Mutating an antibody Fv against a 2Fe-2S ferredoxin

The target was a 2Fe-2S ferredoxin from Pseudomonadota: MPTVRVLPHPHLCPTGVNFESKPGQSLCDALLAAGVPLEHACEKVAACATCHVYIRQGGASVPPSNDLEEDQLDSAWALQADSRLACCVKLGDTDLLIEIPKHSRNHAREHG

The starting Fv, with VH and VL each numbered sequentially, was: VH: QITLKESGPTLVKPTQTLTLTCTVSGFSLTDYNVHWIRQPPGKALEWLGVIYSDGSTDYNAAFMSRLTITKDNSKNQVVLTMNNMDPVDTATYYCARTPTGQRYFDYWGQGTLVTVSS VL: DIQMTQSPSSLSASVGDRVTITCKASQDVYIFLAWYQQKPGKAPKLLIYDSSRRFTGVPDRFSGSGYGTDFTFTISSLQPEDIATYFCQQDLLYPLTFGQGTKLEIK

The predicted pose of the binder on its target:
């Protein structure tokens, strides 16, 4: 059974979180359901880079980014080669390792 | 009291099928995943596979052609079946549990030594 | 498969000594490393998970550290009951893999 594992984040999940995934579910929805209060302005369609995550393992199992996602990512803080918008990631059959950036462009918004 | 206990034959002839039963207590097999791990004498532990709370499985590719893990939730039993045993399969076999969402082992059975000899 | 290599393979130390064992992963495992103690004829016992977190009931003299590929397990003041084999396990990817172990003896 595939799992999503989230590395520790000092505010959102201080000890990290791990949960079993359902293929086809949005990563953003899965993180929220697991109690990780990721910025939800992007949970449907990326309007900004607030749901920015790094996919440290398993990125080959999810659909690649398209031009719309890439345009939104260009404004993300601390962009890396494995950066994605969680709202644009559909969970597949393979384990994912996720790191949430410690800072984001919407950092001034309240986090949970 | 969380416990796991392996049971089954301690002596198996080459080519025969090994069947081991892990009986659990203190937790439900519908809530926790159970793994099988073995340790050849004087060697490192080898992960064999897992049966998940929902009954799905994952196997180590090195063993998957001859390995089956099943369970009976109502009997609190997890069963390892390993076909075509060879003397190199001589090892202590453990069942072990992971905490929810984790892959490190918080509780282990005592282990059962299985010797494969002609 | 992720290979786990421990060093040293054995060591001998006196009661009260600081003991250090290392574990190296063949690829990045981030924090996903556990340490176990195994006494002769017994099942392993979990000591450390997520690289540095002590499992419930584990004495403070046991600690772990590291991130990525290089990990360290330390016994700050060796006790007679600590005679055992210690080994690491990565829990990032299947197949789960274990170090070969470090046999610890007391002089």

No experiment stands behind the structures or binding outcomes described here; all are computed predictions.

Mutant 1. Due to VH Thr100 to Pro and VH Arg103 to Ile, both in CDR-H3, the predicted interaction was undermined. In the starting design, VH Thr100 had no stable contact with the target, while VH Arg103 formed a salt bridge with target Asp95 despite lying near the like charge of target Arg5. The mutant could not be placed reliably on the target. Isoleucine cannot form that bridge, and proline restricts the backbone of a loop, so either mutation could have been responsible. The starting design remained the incumbent, the best design so far.

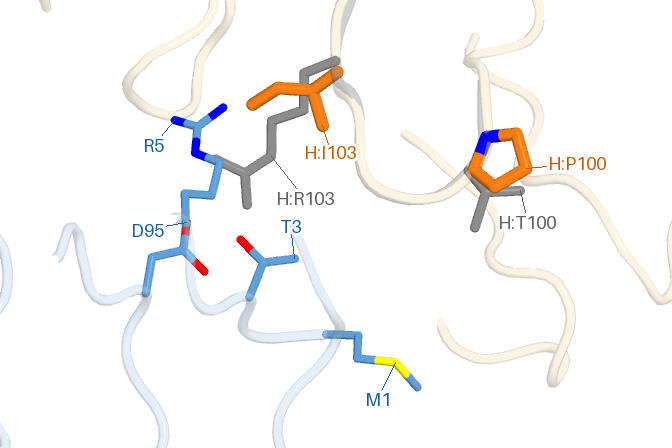
VH Thr100 to Pro and VH Arg103 to Ile, with old side chains in gray, new ones in orange, and target Met1, Thr3, Arg5 and Asp95 in blue. In every panel, a dashed line is a polar contact in that particular model; a bond that most other predictions lack is treated as absent in the text.

Mutant 2. VL Phe32 to Met, in CDR-L1, was checked in silico and looked like a downgrade. The phenylalanine had rested against target Arg5, Leu7 and Leu97, and no trustworthy binding pose emerged for its replacement. Methionine is also hydrophobic, but it is flexible and lacks a flat face, which suggested that this patch needed more than a nonpolar side chain.

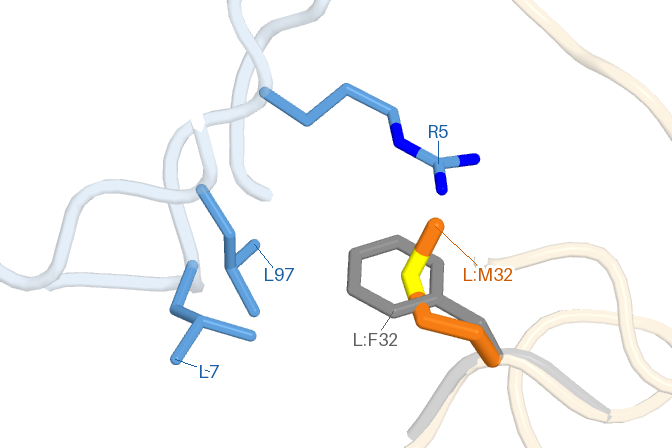
VL Phe32 to Met, beside target Arg5, Leu7 and Leu97.

Mutant 3. For VL Arg53 to Asn, in CDR-L2, predicted binding to the target was steady. The arginine had leaned on Thr15 in a target loop, whereas the shorter asparagine made no lasting contact. Losing both that contact and a positive charge had little effect, so the position probably contributed little. The mutation was not carried forward.

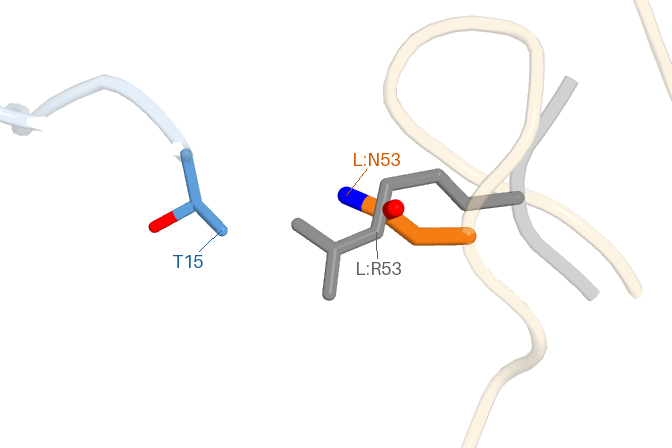
VL Arg53 to Asn, with target Thr15.

Mutant 4. In silico, VL Arg53 to Thr together with VL Leu92 to Ala lowered the expected affinity for the target. VL Arg53 had touched target Thr15, while VL Leu92, in CDR-L3, had packed against target Gln57 and hydrogen-bonded through its backbone to target Arg5. The new complex was too uncertain for its contacts to be read. Alanine keeps the backbone groups but gives up most of leucine's packing surface. The tolerance seen in mutant 3 made it the likelier cause, although neither mutation was tested alone.

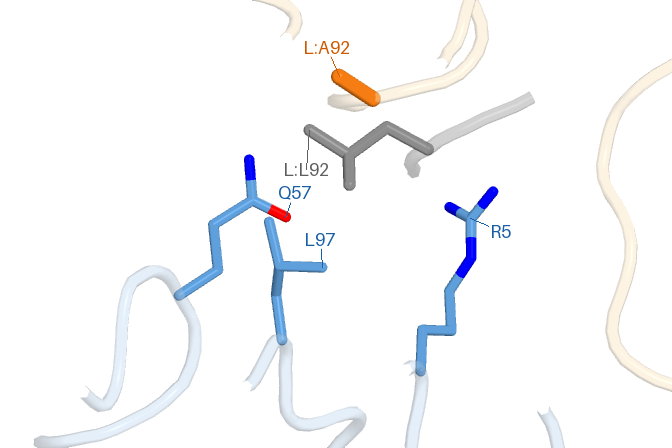
VL Leu92 to Ala, with target Arg5, Gln57 and Leu97.

Mutant 5. The binder carrying VL Asp91 to Glu, in CDR-L3, was predicted to underperform the incumbent. The aspartate had made a backbone hydrogen bond to target Arg5, and the mutant yielded no dependable pose. Glutamate retains both the backbone and the negative charge, so that bond alone did not explain the result. Perhaps the extra methylene group did not fit in the space beside the target arginine.

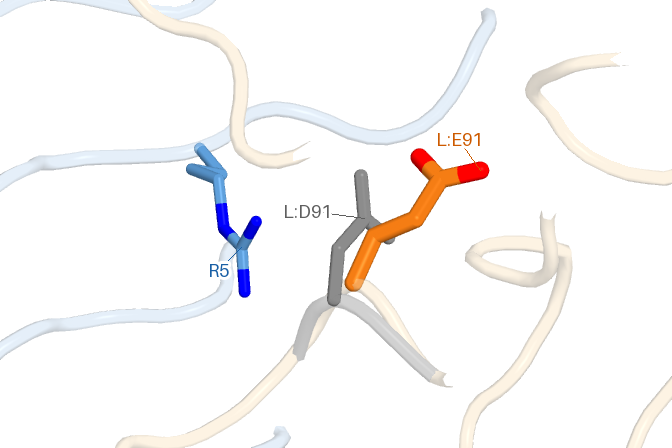
VL Asp91 to Glu, next to target Arg5.

Mutant 6. Due to VH Arg103 to Phe, the modelled interaction was weakened. The position had now changed on its own, and the Fv again lacked a well-defined placement. Phenylalanine removed any repulsion from target Arg5, but it also removed the charge that paired with target Asp95. The salt bridge apparently was worth more than the nearby like charge cost, and aromatic bulk did not replace it.

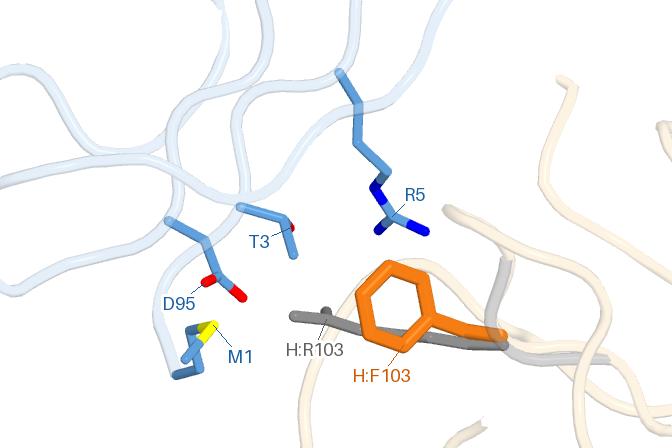
VH Arg103 to Phe, with target Met1, Thr3, Arg5 and Asp95.

Mutant 7. Checked in silico, VL Leu93 to Asn, in CDR-L3, looked like an upgrade. Both the old and the new residue only grazed target Gln57, so the contacts offered no clear explanation. A small polar side chain may have suited the edge of the interface better than a hydrophobic one with little to bury against, or it may have favored a useful loop shape. This mutant became the incumbent, and VL Asn93 was carried forward.

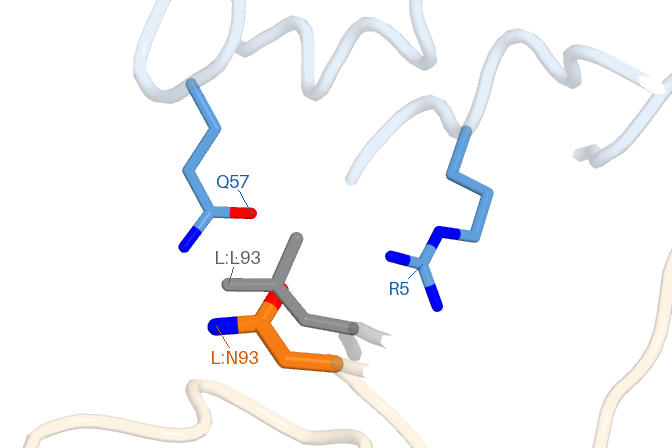
VL Leu93 to Asn, with target Arg5 and Gln57.

Mutant 8. For VL Phe32 to Gln, computed binding was far lower than the incumbent's. The ring had covered target Arg5, Leu7 and Leu97, and with glutamine the model settled on no convincing arrangement. A polar amide is generally a poor partner for two leucines. Taken with the methionine in mutant 2, this suggested that both the shape and the nonpolar surface of the ring mattered.

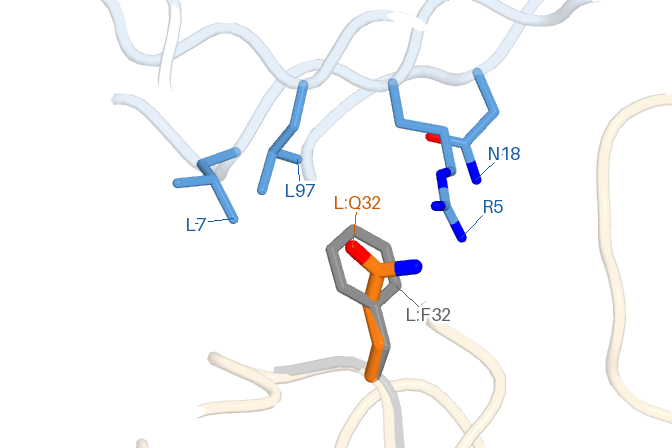
VL Phe32 to Gln, with target Arg5, Leu7, Asn18 and Leu97.

Mutant 9. In silico, VH Tyr52 to Trp with VH Ser56 to Val, both in CDR-H2, left the expected affinity about the same. The tyrosine had packed against target Met1 and the serine had just brushed it, but neither replacement kept a persistent contact. The contacts did not show why this loss went unpenalized, and one mutation may have offset the other. Neither was kept.

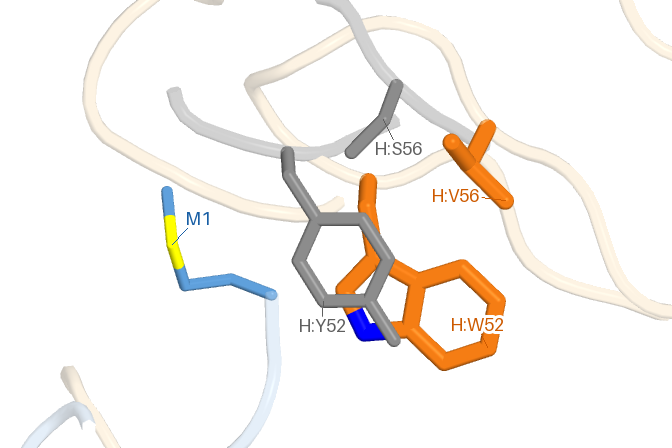
VH Tyr52 to Trp and VH Ser56 to Val, with target Met1.

Mutant 10. The binder carrying VL Tyr30 to Asp, in CDR-L1, fell far short of the incumbent in predicted binding. The tyrosine had lain against target Leu7, Arg56 and Leu97, sharing the two leucines with VL Phe32. No reliable complex was obtained with aspartate. Although an acid might seem a good partner for target Arg56, the mutation removed a broad ring and put a charge beside a hydrophobic patch, which probably outweighed any attraction.

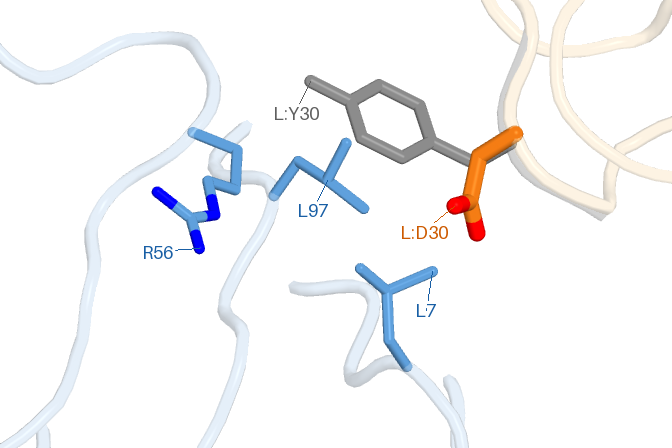
VL Tyr30 to Asp, beside target Leu7, Arg56 and Leu97.

Mutant 11. Due to VH Arg103 to Gln, the predicted interaction was severely undermined. The incumbent's salt bridge to target Asp95 was no longer possible, and the mutant's position on the target was uncertain. Glutamine is fairly long and can donate hydrogen bonds, but it is neutral. Since a polar replacement had now lost ground just as an aromatic one had, arginine's charge and reach seemed to be the important features.

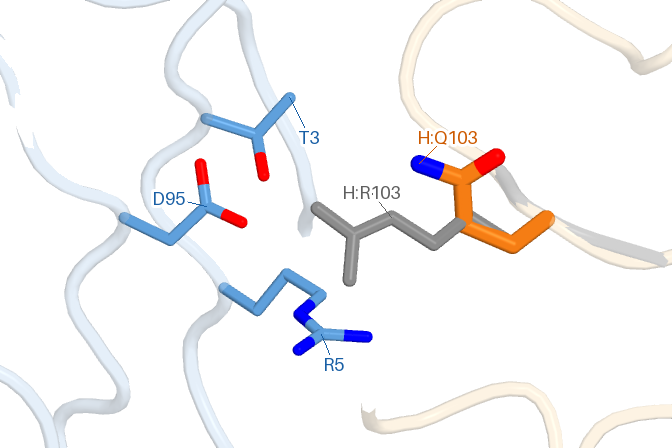
VH Arg103 to Gln, with target Thr3, Arg5 and Asp95.

Mutant 12. VL Asp91 to Arg was checked in silico and looked like a major downgrade. The aspartate's backbone had bonded to target Arg5, whereas the mutant gave no credible pose to inspect. A long, positive side chain near that target arginine could have caused both repulsion and crowding. Together with the glutamate in mutant 5, it pointed to a preference for a side chain that was short as well as acidic.

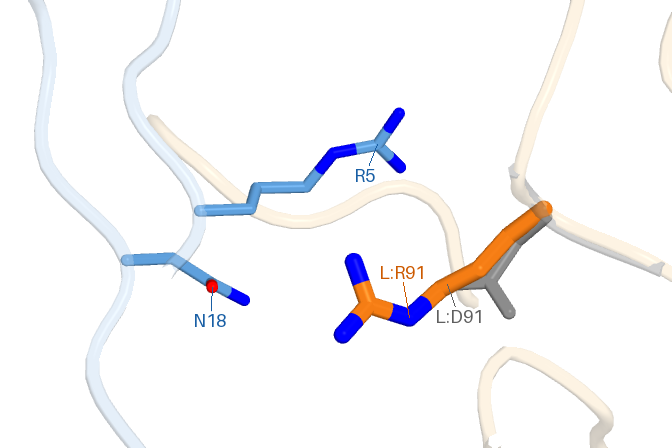
VL Asp91 to Arg, with target Arg5 and Asn18.

Mutant 13. For VL Phe32 to Tyr, predicted binding to the target was higher. Tyrosine preserved the ring's packing against target Arg5, Leu7 and Leu97. Elsewhere, VH Asn33 regained a hydrogen bond to target Glu20 that had been present in the starting design, while VL Leu92 lost its backbone bond to target Arg5 and its contact with target Gln57. The new hydroxyl had no evident bonding partner on the target, so the gain may have come from a small shift in how the Fv sat. VL Tyr32 joined VL Asn93 in the new incumbent.

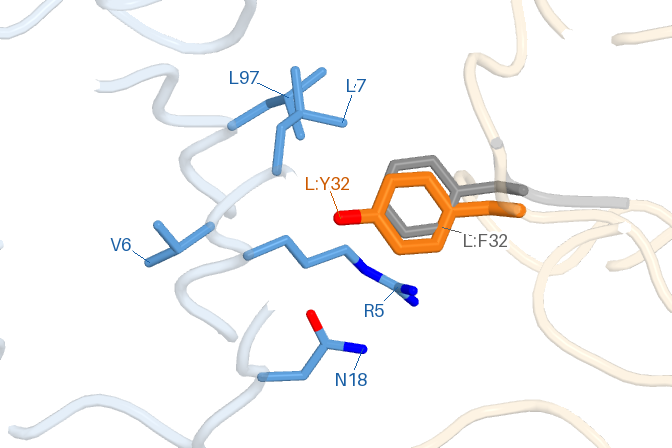
VL Phe32 to Tyr, with target Arg5, Val6, Leu7, Asn18 and Leu97.

Mutant 14. In silico, VH Ser56 to Tyr reduced the expected affinity. Despite its size, the tyrosine only skimmed target Met1, as the serine had. VH Gly101 gained a backbone hydrogen bond to target Asn18, and VL Leu92 recovered its contacts with target Arg5 and Gln57. In exchange, the bond from VH Asn33 to target Glu20 disappeared, as did the packing of VH Tyr52 against target Met1 and of VH Gln102 against target Asn18. The added bulk seemed to have rearranged the interface without supplying a useful contact of its own.

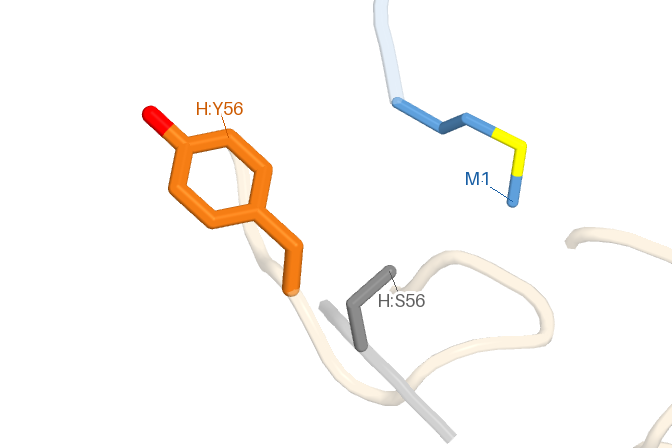
VH Ser56 to Tyr, with target Met1.

Mutant 15. The binder carrying VL Tyr30 to Met was predicted to underperform the incumbent by a wide margin. In the incumbent, this tyrosine sat against target Leu7 and Leu97, but the methionine mutant could not be positioned with confidence. Unlike the aspartate in mutant 10, methionine brought no charge to the patch. The loss of the tyrosine's broad, rigid ring was therefore the simplest explanation for both results.

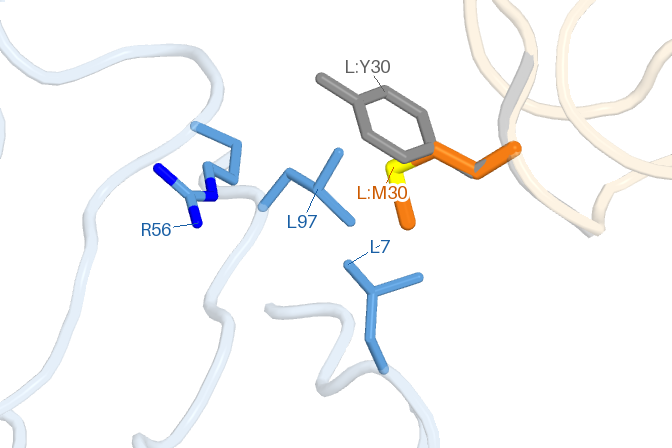
VL Tyr30 to Met, beside target Leu7, Arg56 and Leu97.

Mutant 16. Due to VH Thr100 to Arg and VH Gln102 to Leu, both in CDR-H3, the predicted interaction was reinforced. Where the threonine had made no stable contact, the arginine packed against target Glu20 and formed a salt bridge with it. The leucine gave up glutamine's hydrogen bond to target Asn18 but still rested against that residue. Further links appeared from the VH Gly101 backbone to target Glu20 and from VH Arg103 to target Thr3, both hydrogen bonds, along with a salt bridge from VL Asp91 to target Arg5. VL Arg53 lost a hydrogen bond to target Thr15. Charge pairing with target Glu20 was a plausible source of the gain, but neither mutation was tested alone. Both were carried into the new incumbent.

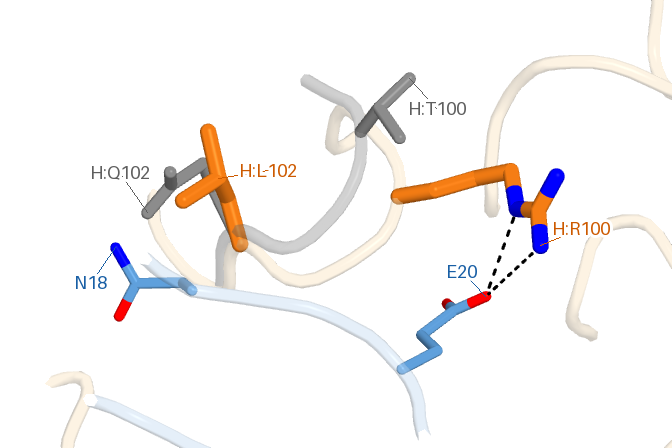
VH Thr100 to Arg and VH Gln102 to Leu, with target Asn18 and Glu20.

Mutant 17. Checked in silico, VH Tyr52 to Met looked like a steep downgrade. The tyrosine had packed against target Met1, while the new side chain found no consistent partner. VH Asp58 also lost its hydrogen bond to the backbone of target Met1, and VH Asn33 and VH Gly101 lost theirs to target Glu20. New bonds from the VL Leu92 backbone to target Arg5 and from VL Asn93 to target Gln57 did not compensate. Tryptophan had been tolerated in the double mutant 9 even without the target Met1 contact, so an aromatic ring here may have mattered chiefly by supporting the surrounding VH loops.

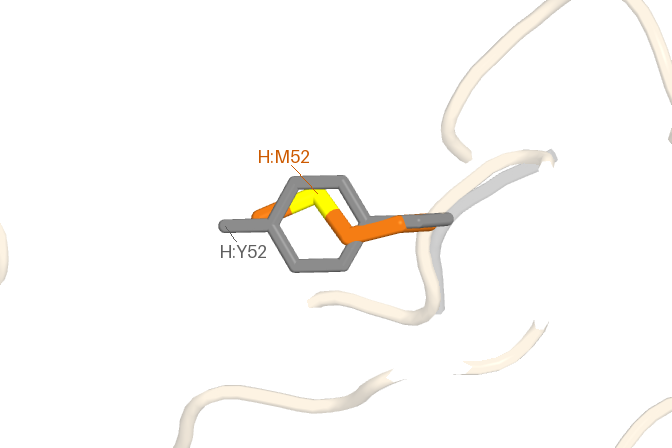
A close view of VH Tyr52 to Met.

The best design overall was mutant 16, which carried VH Thr100 to Arg, VH Gln102 to Leu, VL Phe32 to Tyr and VL Leu93 to Asn. Its predicted binding was far better than that of the starting design, and its interface was modelled with moderate confidence.

Its sequence was: VH: QITLKESGPTLVKPTQTLTLTCTVSGFSLTDYNVHWIRQPPGKALEWLGVIYSDGSTDYNAAFMSRLTITKDNSKNQVVLTMNNMDPVDTATYYCARTPRGLRYFDYWGQGTLVTVSS VL: DIQMTQSPSSLSASVGDRVTITCKASQDVYIYLAWYQQKPGKAPKLLIYDSSRRFTGVPDRFSGSGYGTDFTFTISSLQPEDIATYFCQQDLNYPLTFGQGTKLEIK

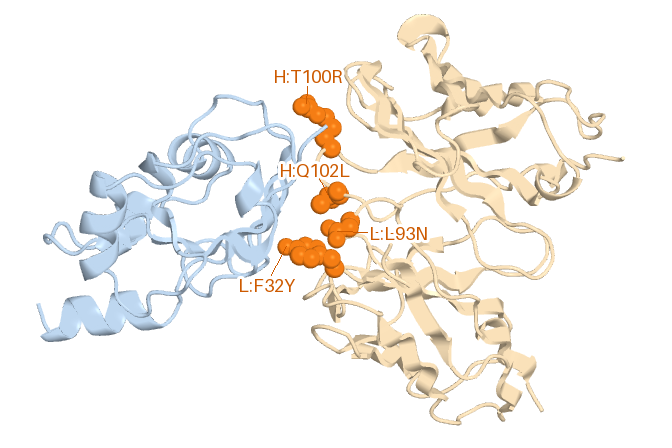
The whole final complex, with the target in pale blue, the binder in pale orange, and side chains that differ from the start as orange spheres.

Against this target, the predictions favored aromatic rings at VL positions 30 and 32, covering target Leu7 and Leu97 and the neighboring Arg56 and Arg5. Tyrosine was the best residue tried at both. They also favored complementary charges: a short acid at VL 91 for target Arg5, and arginine at VH 103 for target Asp95. Arginine at VH 100, reaching target Glu20, was favored in combination with leucine at VH 102 against target Asn18.

Around these positions, the preferred model kept an aromatic residue at VH 52 and hydrogen bonds from VH Asp58 to the backbone of target Met1 and from VH Asn33 and the VH Gly101 backbone to target Glu20. Near target Gln57, it retained leucine at VL 92 and had asparagine at VL 93, while the contact made by VL Arg53 appeared dispensable. The predictions argued against replacing the interface rings with flexible or polar nonaromatic side chains, neutralizing VH Arg103, lengthening VL Asp91 or reversing its charge, and placing a bulky tyrosine at VH 56.